# A minibinder for an alcohol dehydrogenase GroES domain protein

The target is an alcohol dehydrogenase GroES domain protein from Gammaproteobacteria: MVDDVEPEAAALIEPFAISAHAVRRAAIQPGEQVLVVGAGPIGLGAAAIAKADGAQVVVADTSPARRDHVAQHLGLATLDPSDPQFTERLCAAFGGSLAQKVIDATGNQQAMNNTVNLIRHGGSIIFVGLFKGELQIPDPEFHKKETTMMGSRNATEEDFAKVGRLMAEGESDRRDDADPPLRFQVAG

The starting design is a three-helix minibinder of 65 residues: SDEELKKVFEKNKEDFMDFFGKHGKKEDIQSIVDVFAPEEEDKKFLMEMFKIFKEFYLEEKKRRQ

A model of the two together, with the target as the first chain:
């Protein structure tokens, strides 16, 4: 038997490794106010790890089902980033300030471009959600806030599909209607 | 197999070392498993995989002594 590991469950380890790397890059500290954008597997992992680090975490996702999942399993506040009052609600959630750190796990250009508007002075933005394209950053706001932006990528992303295939070879019990990692990842 | 899991650990070694050094307690692992795997079958497999990774962490920690 390929072992005691089902292919579907094995595919969850890669999102976790990606999330752990992002939180380590972000250097999350106890008490920091952290916004995670995107509640797919990578965003969920980042939120869970940041919470374990002692951060005050808010998770933003446009899906009500994903927001309910976060609230139920992590007990974290959630917001809808498509809400016209999203920024006001974010400030209220953090007691009157914007986020100290933003982790974007969406890979969505519009969401990534908007992160400068969600960070407070001196804050850091960590892009985990890779997309093919360019970002458009509002330079005056970026400079005014003395913002740090960084990308986060680990070796697992390079081997993501390879590891999933190796664990799945000789097994046919998982559904084959989509790339297995895509069934467990929604950040794309 | 444990060999394939070891490869994943080695490729992400510093991130796993950091994570387990901070959050290797069962309560922390359970929280992550619960959010990642809503299905009970997946929870069992993830818990087992994390136990295996924790063993790799402990071996590596001892080696670094």

The site is mostly helical. Target Leu12, Ile13, Phe16, Leu44 and Ile49 offer a hydrophobic surface, which the binder covers with nonpolar side chains from all three helices. Target His21, Arg24, Asp53, Asn154 and Asp159 supply polar partners for the binder's first helix and the loop after it.

All structures and outcomes here are computed predictions, and none comes from an experiment. Each round mutates the best binder so far, called the parent.

Round 1. Once glutamate 4 is changed to tyrosine, the binder is predicted to grip the target more tightly than the parent does. The glutamate, early in helix 1, has no stable partner, whereas the tyrosine rests against target Ala9. The pose shifts, with binder Phe45 reaching target Leu12 and binder Phe50 leaving target Ile13. The ring plausibly helps by covering nonpolar surface, and it is carried forward.

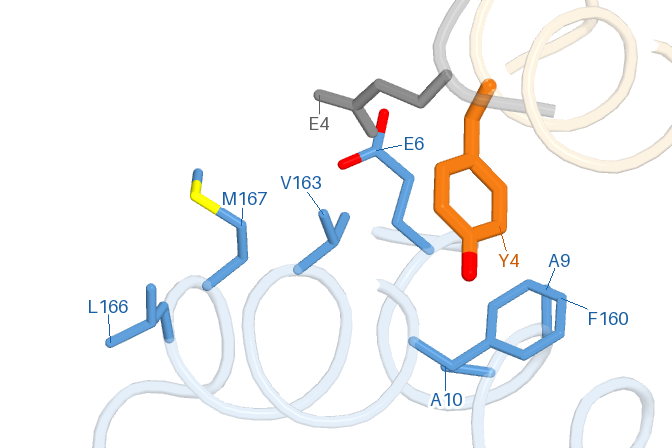
Glutamate 4 to tyrosine, with the old side chain gray, the new one orange, and target residues including Glu6, Ala9 and Ala10 blue. In every panel, a dashed line is a polar contact in that particular model; only those that persist from model to model count as bonds in the text.

Round 2. The pair phenylalanine 19 to valine and histidine 23 to tyrosine is predicted to underperform the parent by a wide margin. In the parent, Phe19 in helix 1 lies against target Phe16 and Ile49, while His23 in the loop touches target Ala52 and hydrogen-bonds to Asp53. The variant cannot be placed reliably, so lost packing and a lost hydrogen bond are only possible explanations.

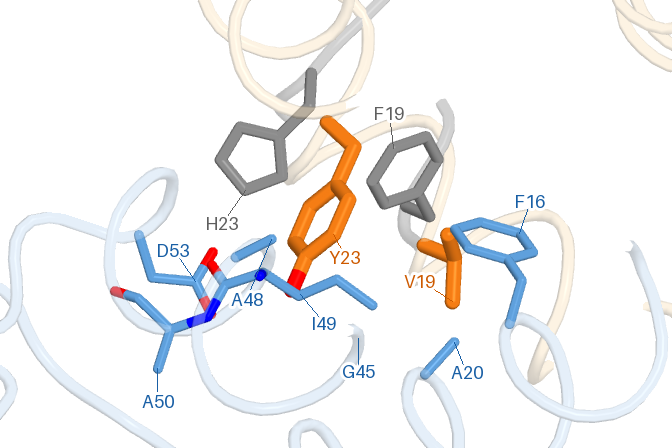
Phenylalanine 19 to valine and histidine 23 to tyrosine, overlaid on the parent's pose beside target Phe16, Ile49 and Asp53.

Round 3. Changing asparagine 12 to leucine and lysine 22 to tyrosine greatly weakens predicted binding. Both sit in helix 1, where the parent's Asn12 hydrogen-bonds to target Asn154 and Thr156 and its Lys22 only grazes target Asp53. A leucine side chain cannot make those bonds, but with two mutations and no dependable pose, the cause stays open.

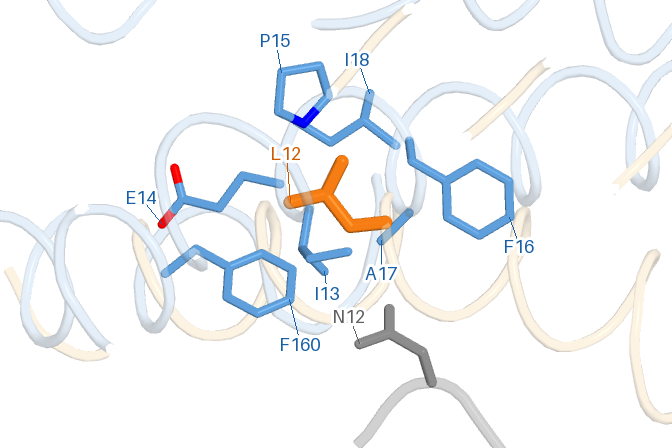
Asparagine 12 to leucine, overlaid on the parent's pose near target Ile13, Glu14 and Ala17.

Round 4. With aspartate 15 to proline and phenylalanine 53 to arginine in place, predicted binding falls. Asp15 in helix 1 hydrogen-bonds to target His21 and forms a salt bridge with Arg24. Proline keeps neither contact and tends to disrupt helices. In helix 3, position 53 leaves target Ile13 for Ala11 and a salt bridge with Glu14. That bridge belongs to a different pose and evidently does not make up for the losses.

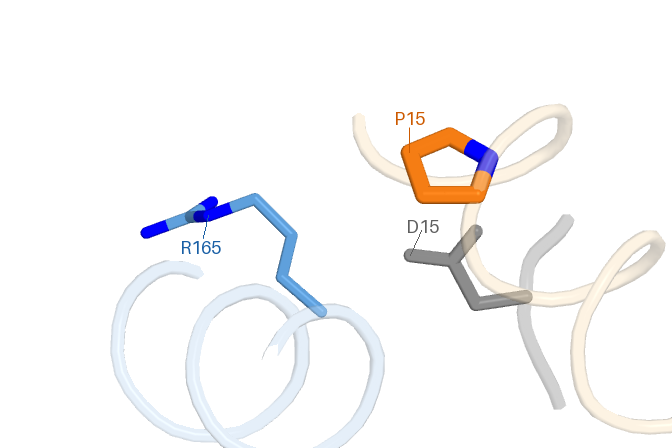
Aspartate 15 to proline, with the parent overlaid on the new pose and target Arg165 drawn.

Round 5. Once histidine 23 goes to aspartate and phenylalanine 50 to arginine, the binder is expected to hold far more loosely than the parent. It adopts another pose, in which loop residue 23 gives up target Ala52 and Asp53 and merely brushes Val5. Residue 50 in helix 3 moves from target Phe16 to Ala11. Repulsion from target Asp53 and a charge on the hydrophobic face could each disfavor the original arrangement.

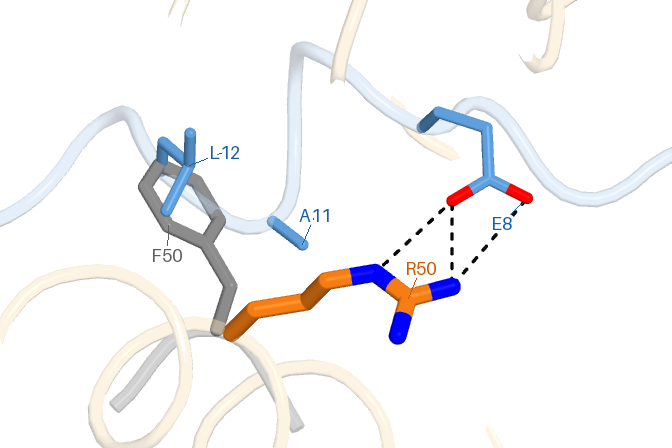
Phenylalanine 50 to arginine, with the parent overlaid on the new pose near target Glu8, Ala11 and Leu12.

Round 6. The combination of histidine 23 to asparagine and phenylalanine 53 to tryptophan ranks far below the parent in the prediction. The original residues meet target Ala52 and Asp53 from the loop, and target Ile13 from helix 3. Asparagine may cover too little or tryptophan may be too bulky, but there is no trustworthy pose to check either idea.

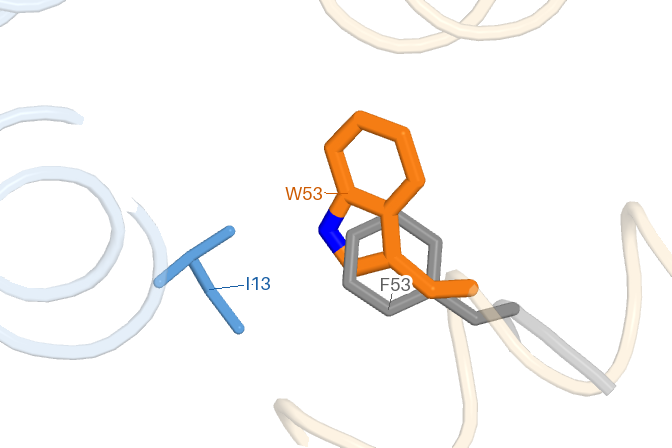
Phenylalanine 53 to tryptophan, overlaid on the parent's pose beside target Ile13.

Round 7. Changing serine 31 to glutamate and phenylalanine 36 to leucine greatly strengthens predicted binding. Both lie in helix 2. Ser31 has no lasting contact, but glutamate reaches target Leu74 and forms a salt bridge with Lys51. Leu36 keeps target Phe16 and Pro41 while exchanging Pro15 and Gly45 for Leu44, and binder Asp42 now meets target Leu12. The charge pair and the smaller hydrophobic side chain may both contribute, and both are carried forward.

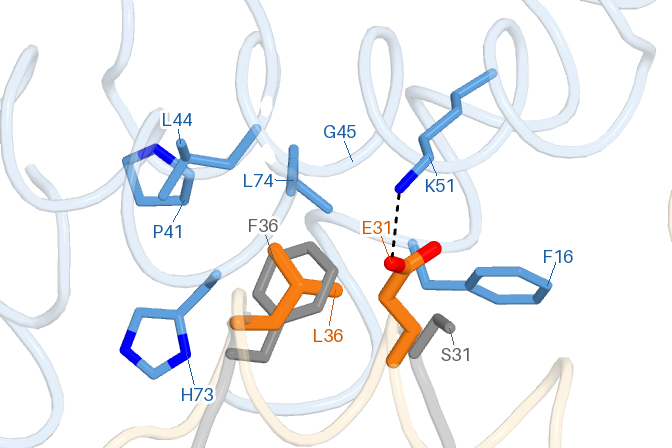
Serine 31 to glutamate and phenylalanine 36 to leucine, with target Phe16, Pro41, Leu44, Lys51 and Leu74.

Round 8. With aspartate 28 to isoleucine and methionine 49 to alanine in place, predicted binding rises. Position 28 in helix 2 goes from no steady partner to a light touch on target Ala52. Position 49 in helix 3 gives up target Ala9 and Leu12 and just grazes Ile13. Binder Leu5, Val8 and Phe45 close in on target Ile13, while binder Ser1 and Tyr4 lose contacts with target Glu6, Asp4 and Ala9. Removing bulk may let the helices settle differently, though neither mutation is tested alone. Both join the parent.

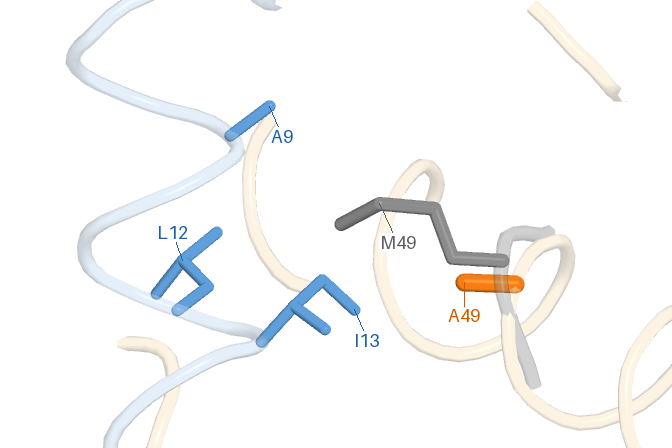
Methionine 49 to alanine, with target Ala9, Leu12 and Ile13.

Round 9. Once lysine 11 is changed to glutamate, the modelled grip is about as tight as the parent's. This helix 1 lysine touches target Ala155 and pairs with Asp159, whereas glutamate puts like charges close together. The contacts suggest a penalty that does not appear, perhaps because water screens the charges. The parent keeps its lysine.

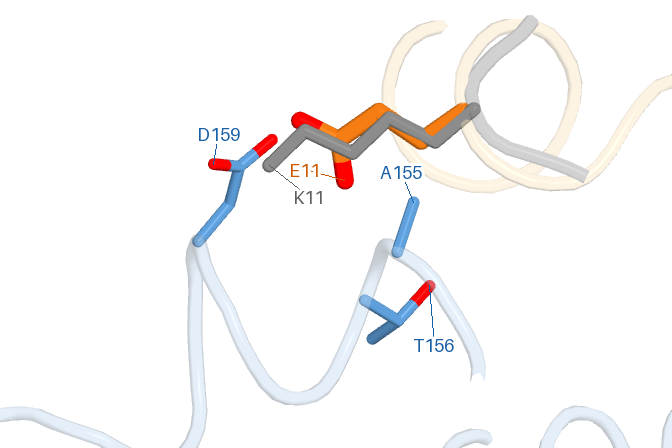
Lysine 11 to glutamate, with target Ala155, Thr156 and Asp159.

Round 10. The pair glutamate 31 to aspartate and leucine 36 to tyrosine is predicted to underperform the parent. The shorter acid scarcely reaches target Lys51 and Leu74, and the salt bridge goes. Tyr36 meets target Leu12, Phe16 and Pro41, hydrogen-bonding to the Pro41 backbone, but leaves Leu44. Binder Asp42 and Phe45 also lose packing. Short reach at 31, excess bulk at 36, or both may outweigh the new bond.

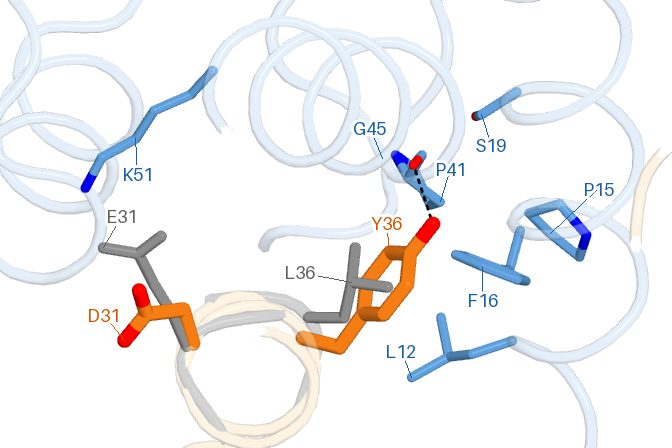
Glutamate 31 to aspartate and leucine 36 to tyrosine, with target Leu12, Phe16, Pro41 and Lys51.

Round 11. Changing aspartate 15 to tryptophan and lysine 22 to histidine sharply weakens computed binding. Tryptophan spreads across target Phe16, Ala20, Arg24 and Ile49 but forfeits the hydrogen bond to His21 and the salt bridge to Arg24. Position 22 loses its faint touch on target Asp53. The pose shifts, taking binder Asp18 from target Arg24 toward the like-charged Asp53. Broader packing appears a poor trade for matched polar contacts.

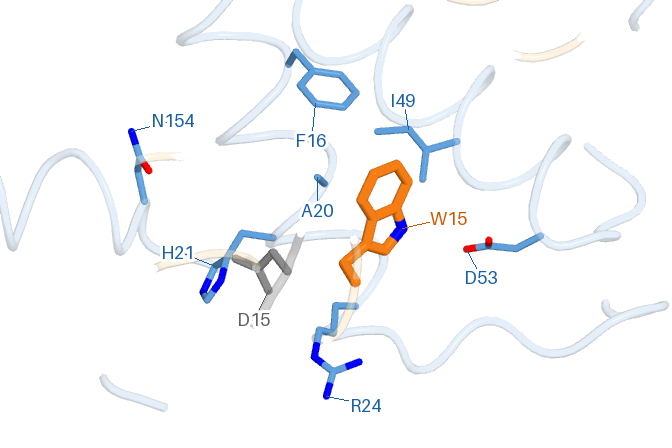
Aspartate 15 to tryptophan, with target Phe16, Ala20, His21, Arg24 and Ile49.

Round 12. With tyrosine 4 to tryptophan and leucine 36 to isoleucine in place, predicted binding stays about level. The ring at 4 moves from target Val5 to Ala10 and Ile13, while binder Leu5 and Val8 let go of that same Ile13. Ile36 keeps target Leu44 but loses Phe16. Gains and losses may cancel, and the parent is unchanged.

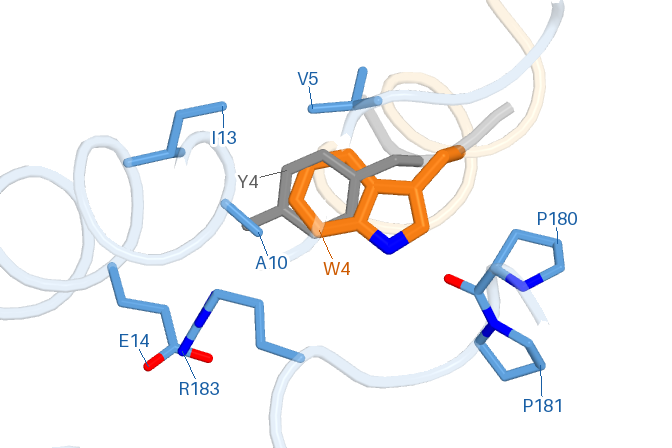
Tyrosine 4 to tryptophan, with target Val5, Ala10, Ile13 and Glu14.

Round 13. Once phenylalanine 53 is changed to tyrosine, the binder is expected to hold about as tightly as the parent. Either ring lies against target Ile13, although binder Leu36 slips off target Phe16 in the variant. The added hydroxyl seems tolerated but finds no partner, and Phe53 stays.

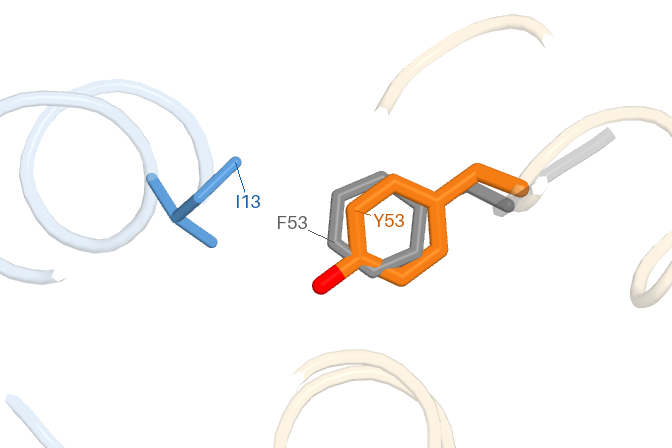
Phenylalanine 53 to tyrosine, beside target Ile13.

Round 14. The mutation valine 8 to leucine roughly matches the parent in the prediction. The longer helix 1 side chain keeps target Ile13 and adds Thr156, to which binder Asn12 now hydrogen-bonds. Among other changes, binder Leu5 and Phe45 lose target Ile13. The contacts seem to be redistributed without net benefit, and Val8 is retained.

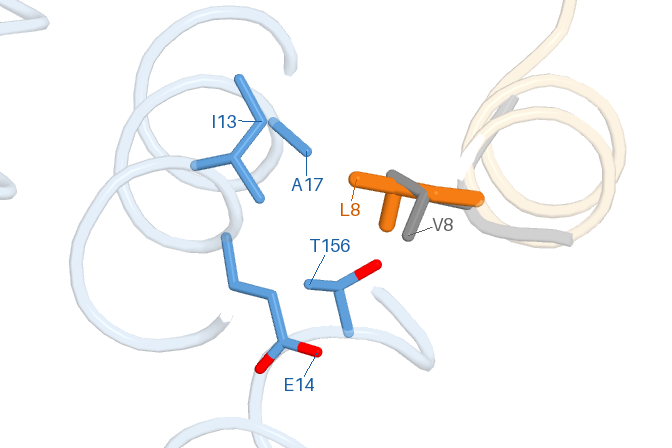
Valine 8 to leucine, with target Ile13, Glu14, Ala17 and Thr156.

Round 15. Changing tyrosine 4 to arginine and leucine 36 to proline severely weakens predicted binding. In the parent, Tyr4 covers target Val5, and Leu36 covers target Phe16 and Leu44. Proline could distort helix 2 and arginine may suit a nonpolar partner poorly, but the variant's placement is too uncertain to tell.

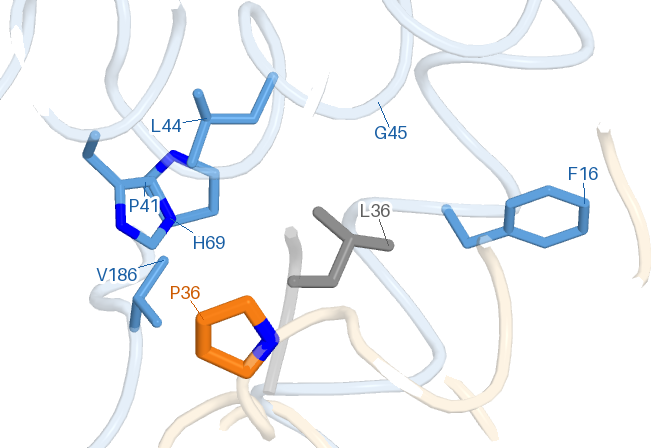
Leucine 36 to proline, overlaid on the parent's pose near target Phe16, Pro41 and Leu44.

Round 16. With tyrosine 4 to leucine and aspartate 15 to glutamine in place, modelled binding falls. Position 4 loses target Val5 and finds no replacement. Gln15 touches target Ala20 and His21 and hydrogen-bonds to Asn154, but lacks the aspartate's bonds to His21 and Arg24. Binder Leu5 and Val8 also leave target Ile13. Losing either the ring or the charge could account for the decline.

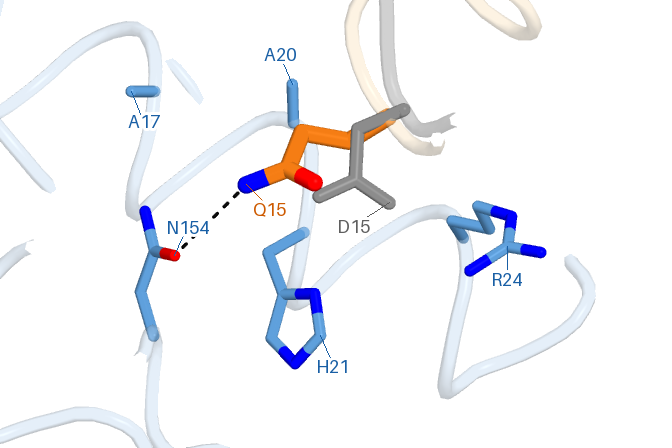
Aspartate 15 to glutamine, with target Ala20, His21, Arg24 and Asn154.

Round 17. Once aspartate 42 goes to glutamate and leucine 46 to proline, the predicted grip is looser than the parent's. Both sit in helix 3. Position 42 loses target Leu12, and position 46 keeps target Leu12 but loses Ile13. Binder Phe45 also comes away from target Leu12. Proline plausibly disturbs the helix, though its effect cannot be separated from the glutamate's.

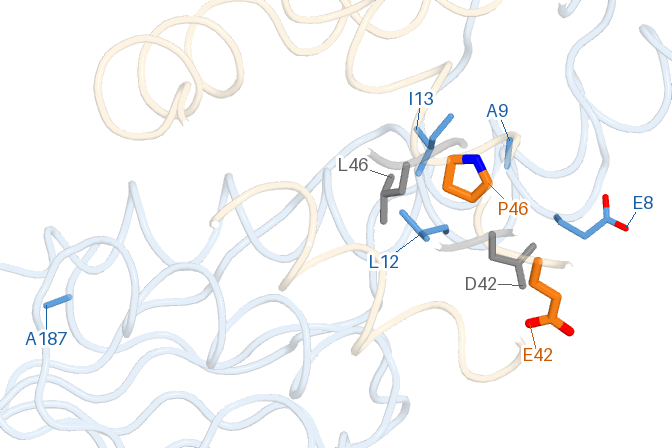
Aspartate 42 to glutamate and leucine 46 to proline, with target Ala9, Leu12 and Ile13.

Round 18. The mutation aspartate 15 to tyrosine is predicted to fall far short of the parent. Tyrosine still hydrogen-bonds to target His21 and lies against His21 and Arg24, but the salt bridge is gone, and binder Phe16 loses target Ala17. This single mutation isolates position 15 and suggests that a compact negative charge matters there, consistent with the proline, tryptophan and glutamine variants.

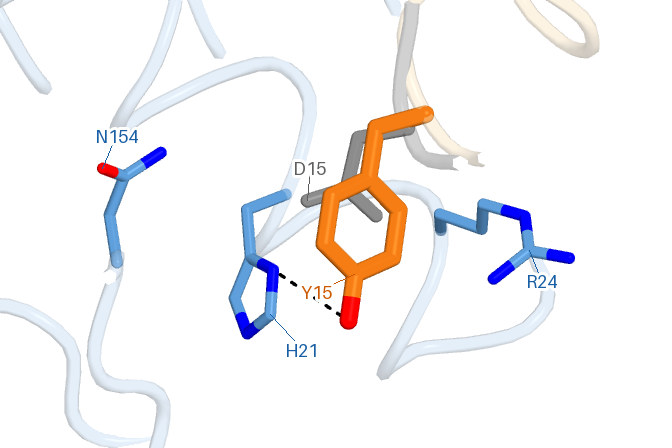
Aspartate 15 to tyrosine, with target His21, Arg24 and Asn154.

The best design overall comes from round 8 and is predicted to bind far better than the start. It carries glutamate 4 to tyrosine, aspartate 28 to isoleucine, serine 31 to glutamate, phenylalanine 36 to leucine and methionine 49 to alanine, and its interface is modelled with confidence.

Its sequence is: SDEYLKKVFEKNKEDFMDFFGKHGKKEIIQEIVDVLAPEEEDKKFLMEAFKIFKEFYLEEKKRRQ

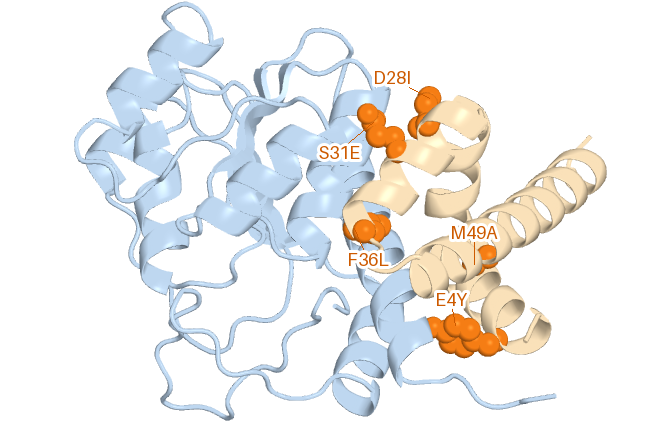
The whole final complex, with the target pale blue, the binder pale orange, and side chains that differ from the start as orange spheres.

Against this target, the predictions favor a hydrophobic face supported by well-placed acids. Binder Phe16, Phe19, Ile32, Leu36 and Phe50 surround target Phe16, while binder Leu5, Val8, Phe45, Leu46 and Phe53 gather on target Ile13. An aromatic ring is favored at binder position 4, and either phenylalanine or tyrosine serves at 53. A medium aliphatic residue at 36, isoleucine at 28 and alanine at 49 also fare well, though that evidence comes from paired mutations.

Among the binder's polar residues, the predictions most clearly favor Asp15, facing target His21 and Arg24. They also support Glu31, which is long enough to reach target Lys51, and more tentatively the hydrogen-bonding Asn12 and His23. The charge at binder position 11 seems to matter little. The changes to avoid, on these predictions, are replacing Asp15 with a neutral residue, putting proline in the contact helices, and placing arginine on the hydrophobic face.